Target, shikimate kinase from Psychroflexus: MKRIVICGYMGVGKTTIGKLVSEKIKIPFFDLDQLITIHESSSVKQIFEAKGEIYFRKLEHEVLSNFLKSNKEFVLSLGGGTPLYYNNSSICFEPNEILSVYLEATLGLLVDRLIVESADRPIISHLATKNDLEDFIRKHLFERHHIYAKAKHKVKVDAKTPNDISNEIINLMS

Starting minibinder, 63 residues: MTKEEYKAGLKILAKMFKKMKREQKKDLKEHGLPFTKEDEIEFDYQELEMKYDFRRYYERQNQ

Modelled complex:
Amino acid sequence: MKRIVICGYMGVGKTTIGKLVSEKIKIPFFDLDQLITIHESSSVKQIFEAKGEIYFRKLEHEVLSNFLKSNKEFVLSLGGGTPLYYNNSSICFEPNEILSVYLEATLGLLVDRLIVESADRPIISHLATKNDLEDFIRKHLFERHHIYAKAKHKVKVDAKTPNDISNEIINLMS
Amino acid sequence: MTKEEYKAGLKILAKMFKKMKREQKKDLKEHGLPFTKEDEIEFDYQELEMKYDFRRYYERQNQ
């Protein structure tokens, strides 16, 4: 039985890599955020506006828990914040029957992918905002890194293609 | 961080998510995989989560 959970910071390519793994091993791909939307029959905006973040995190935990109990074969991509809440990291990363993978990118790679160069407004306040955003991303990543690292396997993404990374994950299955 | 810098940061985050969506579409296409409506919903989710976390970062820095 093949049960794969993928975690990592935004921008590492979890969706592309997860779908490639899914295609190569013929096991369905799921994204937890999409499962939440289907479960609620509500848009992301409606959930947050009507019920707030605390409700969303409880819902996320419930949908995740039920999915793991009800499904025998999957490639599941977690939301960036998912492992931080409730016992989500424990139920995803501790079971021996789940292959859990942390897609790890260096801060430099993430900053380069995430922070958009603007040619429209070359002003001092814009530069200070980019520095603040880089600081936010650094702290945000460091908070998450310790939890992501509880996954059974770590796959570094720097200087690798999505195809290389997907093959590396598949090799961990053997 | 000033309120003006915070507002500018929100605009940069929005551009960041537009870029990520374009890049994911390109990556999926290069590998013969579809970019679905469900994938687009995921980006909306990620953007909302990031904006909430960025607001908390801003609030913690303002004394």

The binder lays two helices and their connecting loop across the kinase. The first helix runs from target L133 past L114 and M10 to T16 and L20. The second passes acidic target D31 and D33, hydrophobic V44 and F48, and charged E53, R57 and R144 before reaching F136.

All structures and binding outcomes here are computed, and none is measured in an experiment. Each mutant is compared with the baseline, the best design up to that point.

## Positions 33 and 53

Problem: What happens with L to M at position 33 and D to I at position 53?

Solution: Predicted binding is far weaker, and the starting design remains the baseline. Binder D53 forms a hydrogen bond with target H140 and a salt bridge with R144; isoleucine can make neither and keeps only the packing against F136. In the loop, M33 leaves target K19, L20 and E23 for T16 and P162, and the pose shifts. Either swap could be responsible.

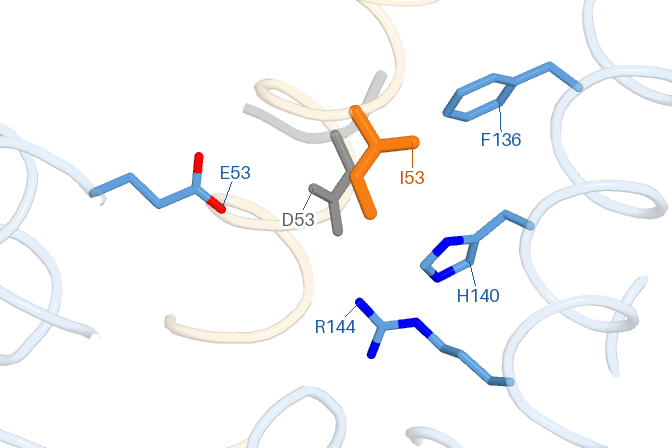
D to I at binder position 53 beside target E53, F136, H140 and R144, with the old side chain gray, the new one orange and the target blue. Each close-up shows one of several predicted models, with close polar atoms joined by dashes; a bond that most other predictions lack is treated as absent in the text.

## Positions 28 and 33

Problem: How do L to R at position 28 and L to H at position 33 fare?

Solution: The calculation disfavors the pair, so it is dropped. Binder L28 rests against target T16, which arginine only grazes, and H33 trades the leucine's contacts for target P162. The pose moves again, costing binder K19 its hydrogen bonds to the backbone of target D112 and R113. The leucines may help hold the binder in register.

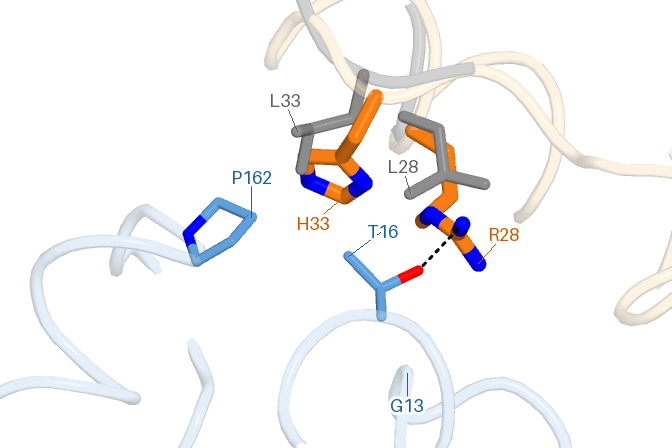
L to R at 28 and L to H at 33 near target G13, T16 and P162, with the old binder overlaid on the new pose.

## Positions 5 and 52

Problem: What comes of E to A at position 5 and Y to W at position 52?

Solution: Computed binding is about level, and neither swap is kept. Alanine removes a negative charge near target D132, while the larger ring at 52 moves from target F48 to E53. Either both changes matter little or they cancel.

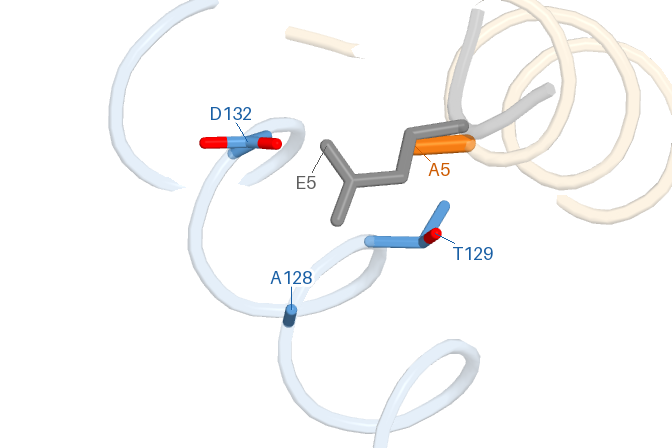
E to A at 5, with target A128, T129 and D132.

## Position 24

Problem: What does Q to E at position 24 do?

Solution: It is predicted to boost binding and enters the baseline. Glutamine simply leans on target T15. Glutamate keeps that contact and adds hydrogen bonds to the side chain and backbone of target T16. A carboxylate is a good acceptor for hydroxyl and backbone NH groups, which probably explains the gain.

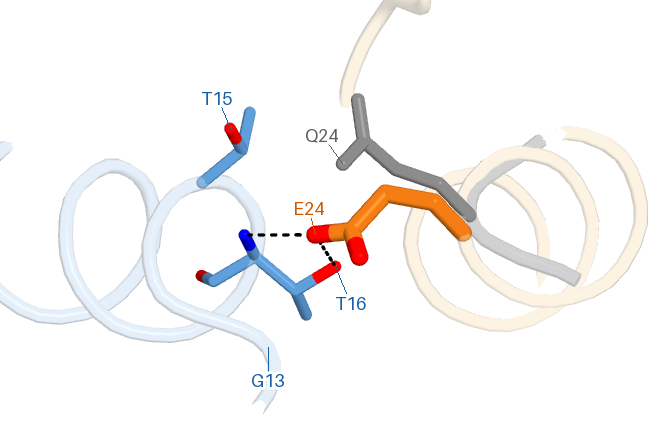
Q to E at 24, with target G13, T15 and T16.

## Positions 17 and 28

Problem: What follows from F to G at position 17 and L to P at position 28?

Solution: This mutant comes out far behind in the prediction and is discarded. In the baseline, binder F17 touches target M10, and binder L28 sits against target T16 and K19. The mutant cannot be placed reliably, so its contacts are unknown. Glycine and proline both tend to destabilize helices, making damage to the first helix a plausible cause.

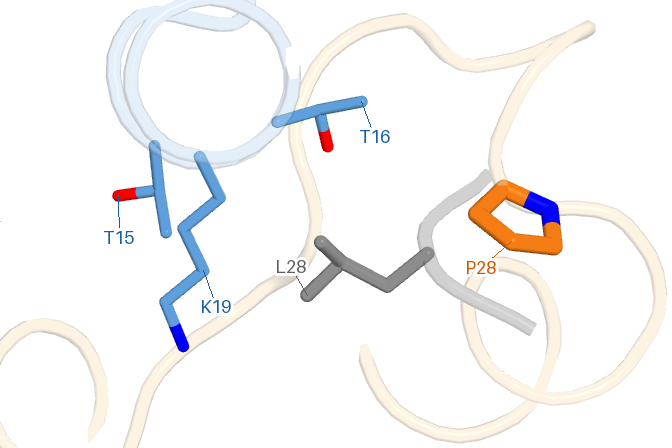
L to P at 28 near target T15, T16 and K19, with the mutant overlaid on the earlier pose.

## Positions 23 and 24

Problem: How does the binder respond to E to W at position 23 and E to D at position 24?

Solution: Computed binding goes down, and the baseline stands. Tryptophan settles against target R113, but binder K19 loses its hydrogen bond to that residue's backbone. Aspartate keeps the charge at 24 yet loses the hydrogen bonds to target T16. Being a carbon shorter, it likely lacks the reach, though the tryptophan may share the blame.

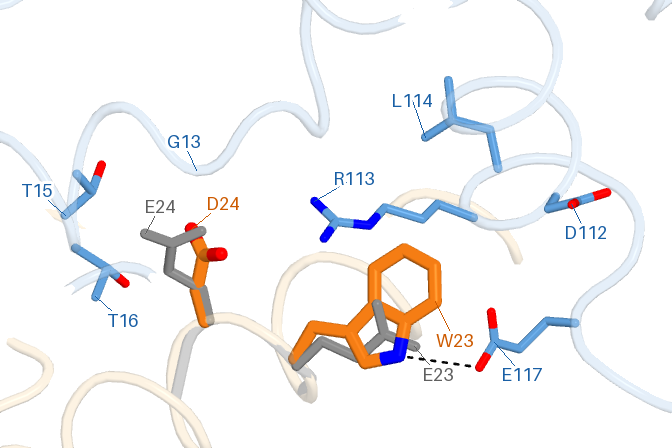
E to W at 23 and E to D at 24, with target T15, T16 and R113 among the residues shown.

## Positions 42 and 52

Problem: Where do E to S at position 42 and Y to H at position 52 lead?

Solution: Predicted binding is stronger, and both swaps are carried forward. Binder E42 crowds its negative charge against target D31 and D33, whereas small, neutral serine hydrogen-bonds to them. Histidine at 52 keeps the contact with target F48 and adds a hydrogen bond to target E53. Each suits its acidic neighbors, and their shares cannot be separated.

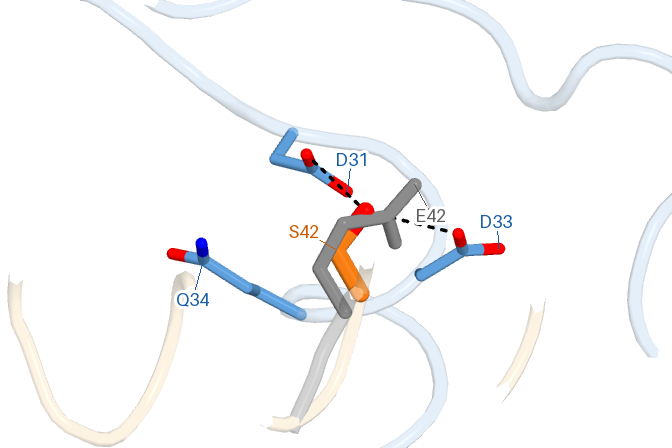
E to S at 42, with target D31, D33 and Q34.

## Positions 8 and 39

Problem: What is the effect of A to R at position 8 and D to T at position 39?

Solution: The pair is predicted to diminish binding and is set aside. Arginine reaches further than alanine, hydrogen-bonding to target S125 and T129. Threonine, however, reduces the salt bridge from binder D39 to target K19 to a neutral hydrogen bond and gives up the bond to target Q34. That loss may outweigh the new contacts.

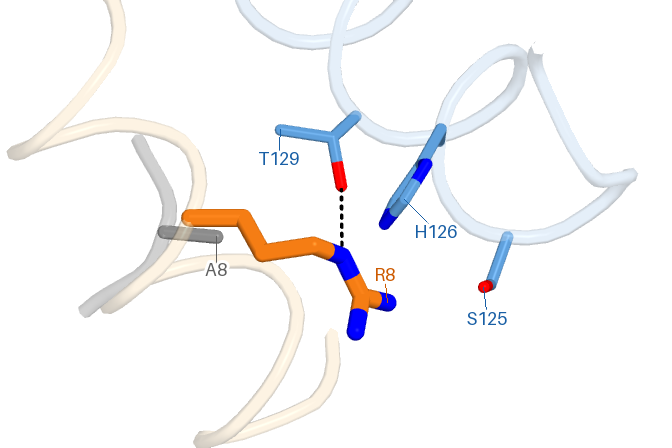
A to R at 8, with target S125, H126 and T129.

## Positions 8 and 57

Problem: What about A to F at position 8 with Y to W at position 57?

Solution: The prediction hardly moves, so the baseline is unchanged. Phenylalanine adds packing against target H126 and T129. Tryptophan stays on target F136 but lacks the tyrosine's hydrogen bonds to D135 and the D132 backbone. A gain may be offsetting a loss.

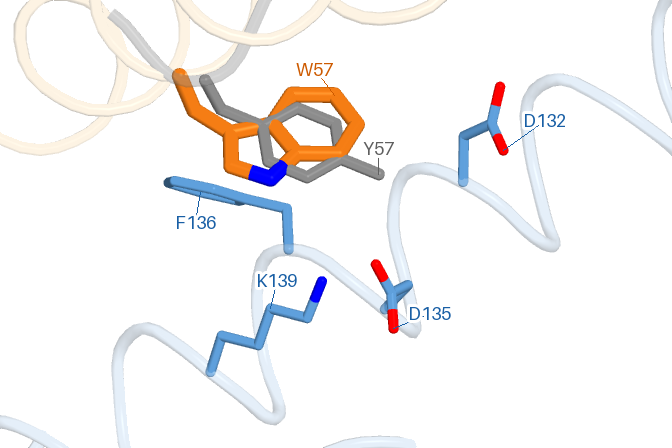
Y to W at 57, with target D132, D135, F136 and K139.

## Positions 45 and 46

Problem: How do Y to M at position 45 and Q to D at position 46 compare with the baseline?

Solution: The calculation favors this mutant, which becomes the baseline. Methionine retains the tyrosine's packing against target D33, V44, F48 and F56, without its hydrogen bond to R57. Aspartate sits closer against target M10 than glutamine does, though near the like charge of D33. Binder I41 gains packing on target D33, Q34 and T37, while binder S42 loses its bond to D33. Flexible methionine may let the helix settle better, but neither swap is tested alone.

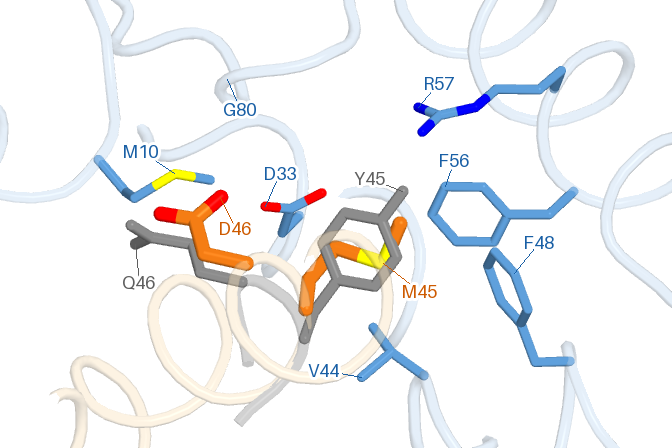
Y to M at 45 and Q to D at 46, with target M10, D33, V44, F48, F56 and R57.

## Position 44

Problem: Does D to E at position 44 matter?

Solution: Predicted binding is essentially unchanged, and the swap is not adopted. Both acids merely brush target V44, so the extra length appears to find no partner.

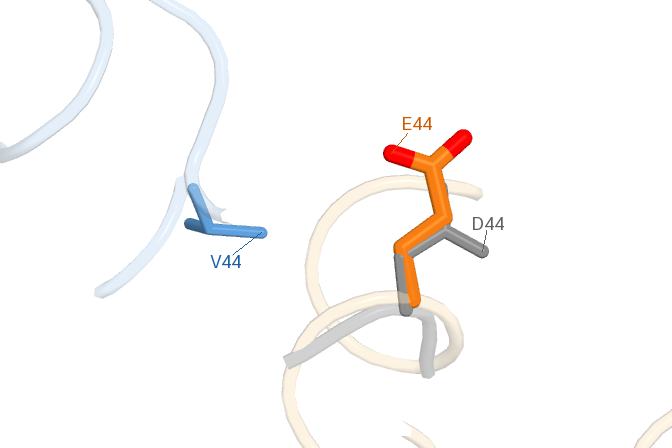
D to E at 44, with target V44.

## Positions 17 and 44

Problem: What if F to M at position 17 accompanies D to E at position 44?

Solution: The calculation shows no clear preference, and the baseline holds. Methionine lies against target M10 as phenylalanine does, and E44 stays on the fringe. An aromatic ring seems unnecessary at 17.

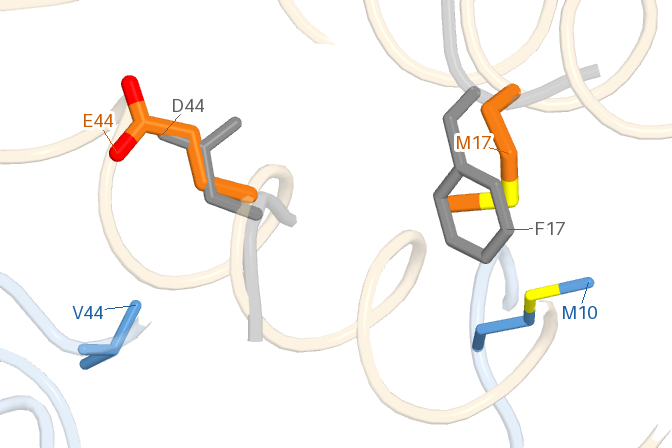
F to M at 17 and D to E at 44, with target M10 and V44.

## Positions 49 and 57

Problem: What results from E to Q at position 49 and Y to H at position 57?

Solution: The mutant roughly ties in the prediction and is not kept. Binder E49 forms salt bridges with target R57 and R144; glutamine instead hydrogen-bonds to target E53 and R57. Histidine keeps the packing on target F136 but loses the bond to D135. The new hydrogen bonds may compensate in this site of mixed charge.

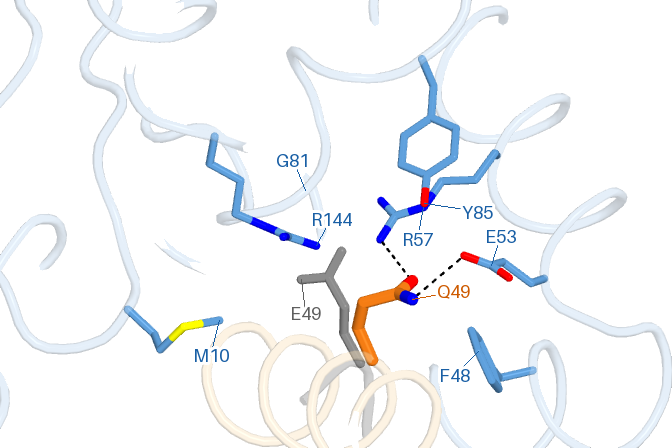
E to Q at 49, with target E53, R57, G81 and R144 among the residues shown.

## Position 8

Problem: How does A to E at position 8 perform?

Solution: Computed binding stays about the same, so alanine remains. Where alanine just skims target T129, glutamate packs against it and forms a salt bridge with target R121. The contacts do not explain why this brings no gain.

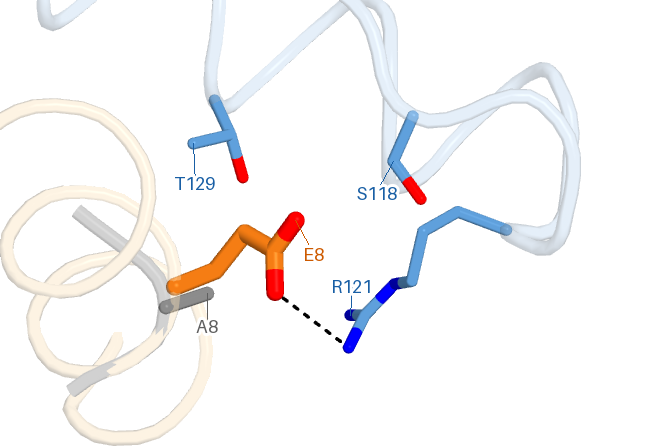
A to E at 8, with target S118, R121 and T129.

## Positions 5 and 38

Problem: What changes with E to K at position 5 and E to A at position 38?

Solution: Little changes in the prediction, and both swaps are left out. Lysine removes the like-charge pairing with target D132 but makes only glancing contact. Binder residue 38 hydrogen-bonds to target Q34 through its own backbone, which alanine does just as well.

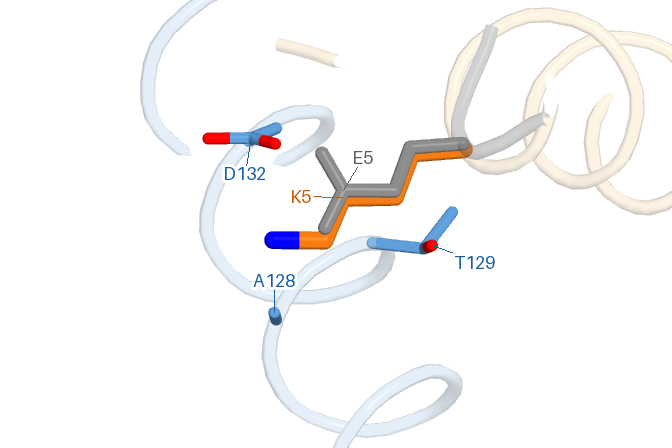
E to K at 5, with target A128, T129 and D132.

## Positions 12 and 44

Problem: What does I to L at position 12 do alongside D to E at position 44?

Solution: Predicted binding is comparable to that of the baseline, which stays. Leucine and isoleucine both rest on target L133, and E44 again scarcely meets target V44. This hydrophobic contact appears to accept either branching pattern.

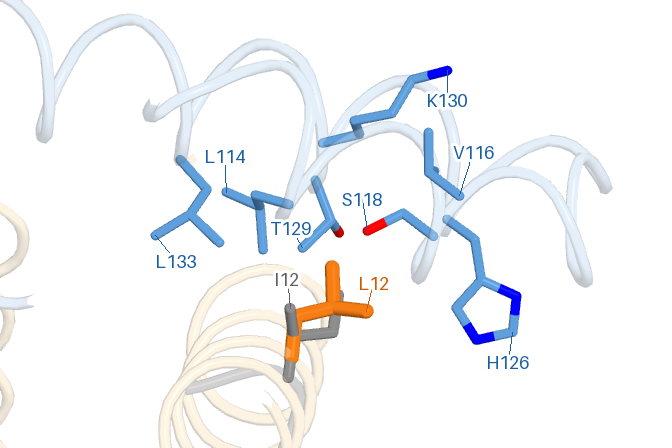
I to L at 12, with target L114, T129 and L133 among the residues shown.

## Positions 27 and 31

Problem: How do D to E at position 27 and H to N at position 31 turn out?

Solution: The calculation treats them as neutral, and they are not retained. The longer glutamate makes fuller contact with target T16 and P162, while asparagine lets go of P162 and stays on L20. The contact with P162 effectively passes from one binder residue to another.

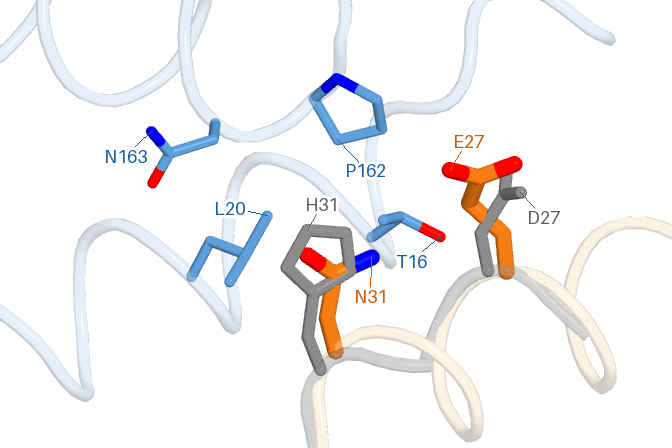
D to E at 27 and H to N at 31, with target T16, L20, P162 and N163.

## Positions 17 and 31

Problem: What happens with F to E at position 17 and H to Q at position 31?

Solution: Computed binding is again about even, leaving the baseline in place. Glutamate loses most of the contact with target M10, and glutamine keeps target L20 but not P162. Tolerance of an acid at 17 suggests that the glycine and proline mutant suffers from more than the missing ring.

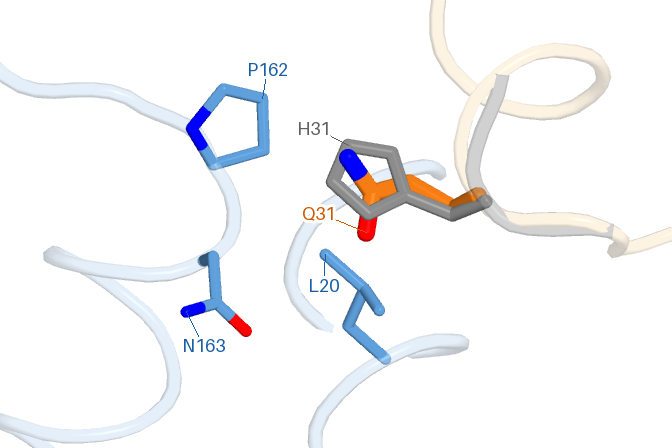
H to Q at 31, with target L20, P162 and N163.

## What the target wants

The best design carries Q to E at 24, E to S at 42, Y to M at 45, Q to D at 46 and Y to H at 52. Its modelled interface is confident, and its predicted binding is far stronger than the starting design's.

Final sequence: MTKEEYKAGLKILAKMFKKMKREEKKDLKEHGLPFTKEDEISFDMDELEMKHDFRRYYERQNQ

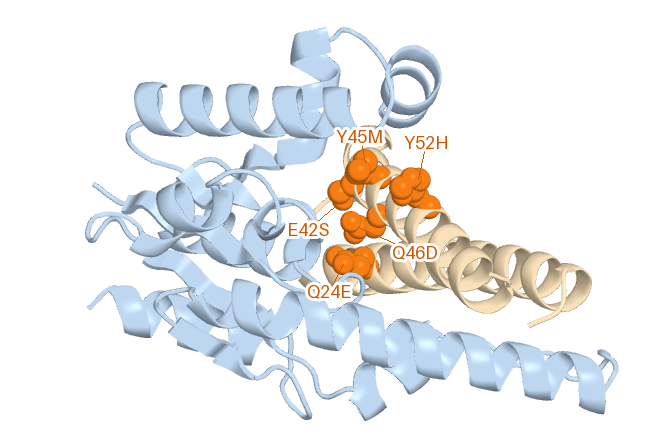
The final complex, with the target pale blue, the binder pale orange and side chains that differ from the start as orange spheres.

The predictions most clearly favor glutamate at binder position 24, long enough to hydrogen-bond to target T16. From paired swaps, they also favor a small hydroxyl at 42 beside target D31 together with histidine at 52, although that histidine's contacts are inconsistent. Likewise, they favor methionine at 45 against target V44, F48 and F56 together with aspartate at 46.

The favored designs keep acids at 39 and 53 for target K19 and R144, and leucines at 28 and 33 against the target helix bearing T16 and L20. They also keep hydrophobic residues at 12, 13, 16, 20, 50 and 54 over target L114, L133 and F136, though most of these are never varied. Positions 5, 17, 27, 31, 38, 44, 49 and 57 tolerate some substitutions, and extra contacts from 8 bring no predicted gain.

Judging from paired swaps, the predictions argue against glycine or proline within the first helix, a shortened acid at 24, a negative charge at 42, and replacing the leucines at 28 and 33 or the aspartates at 39 and 53.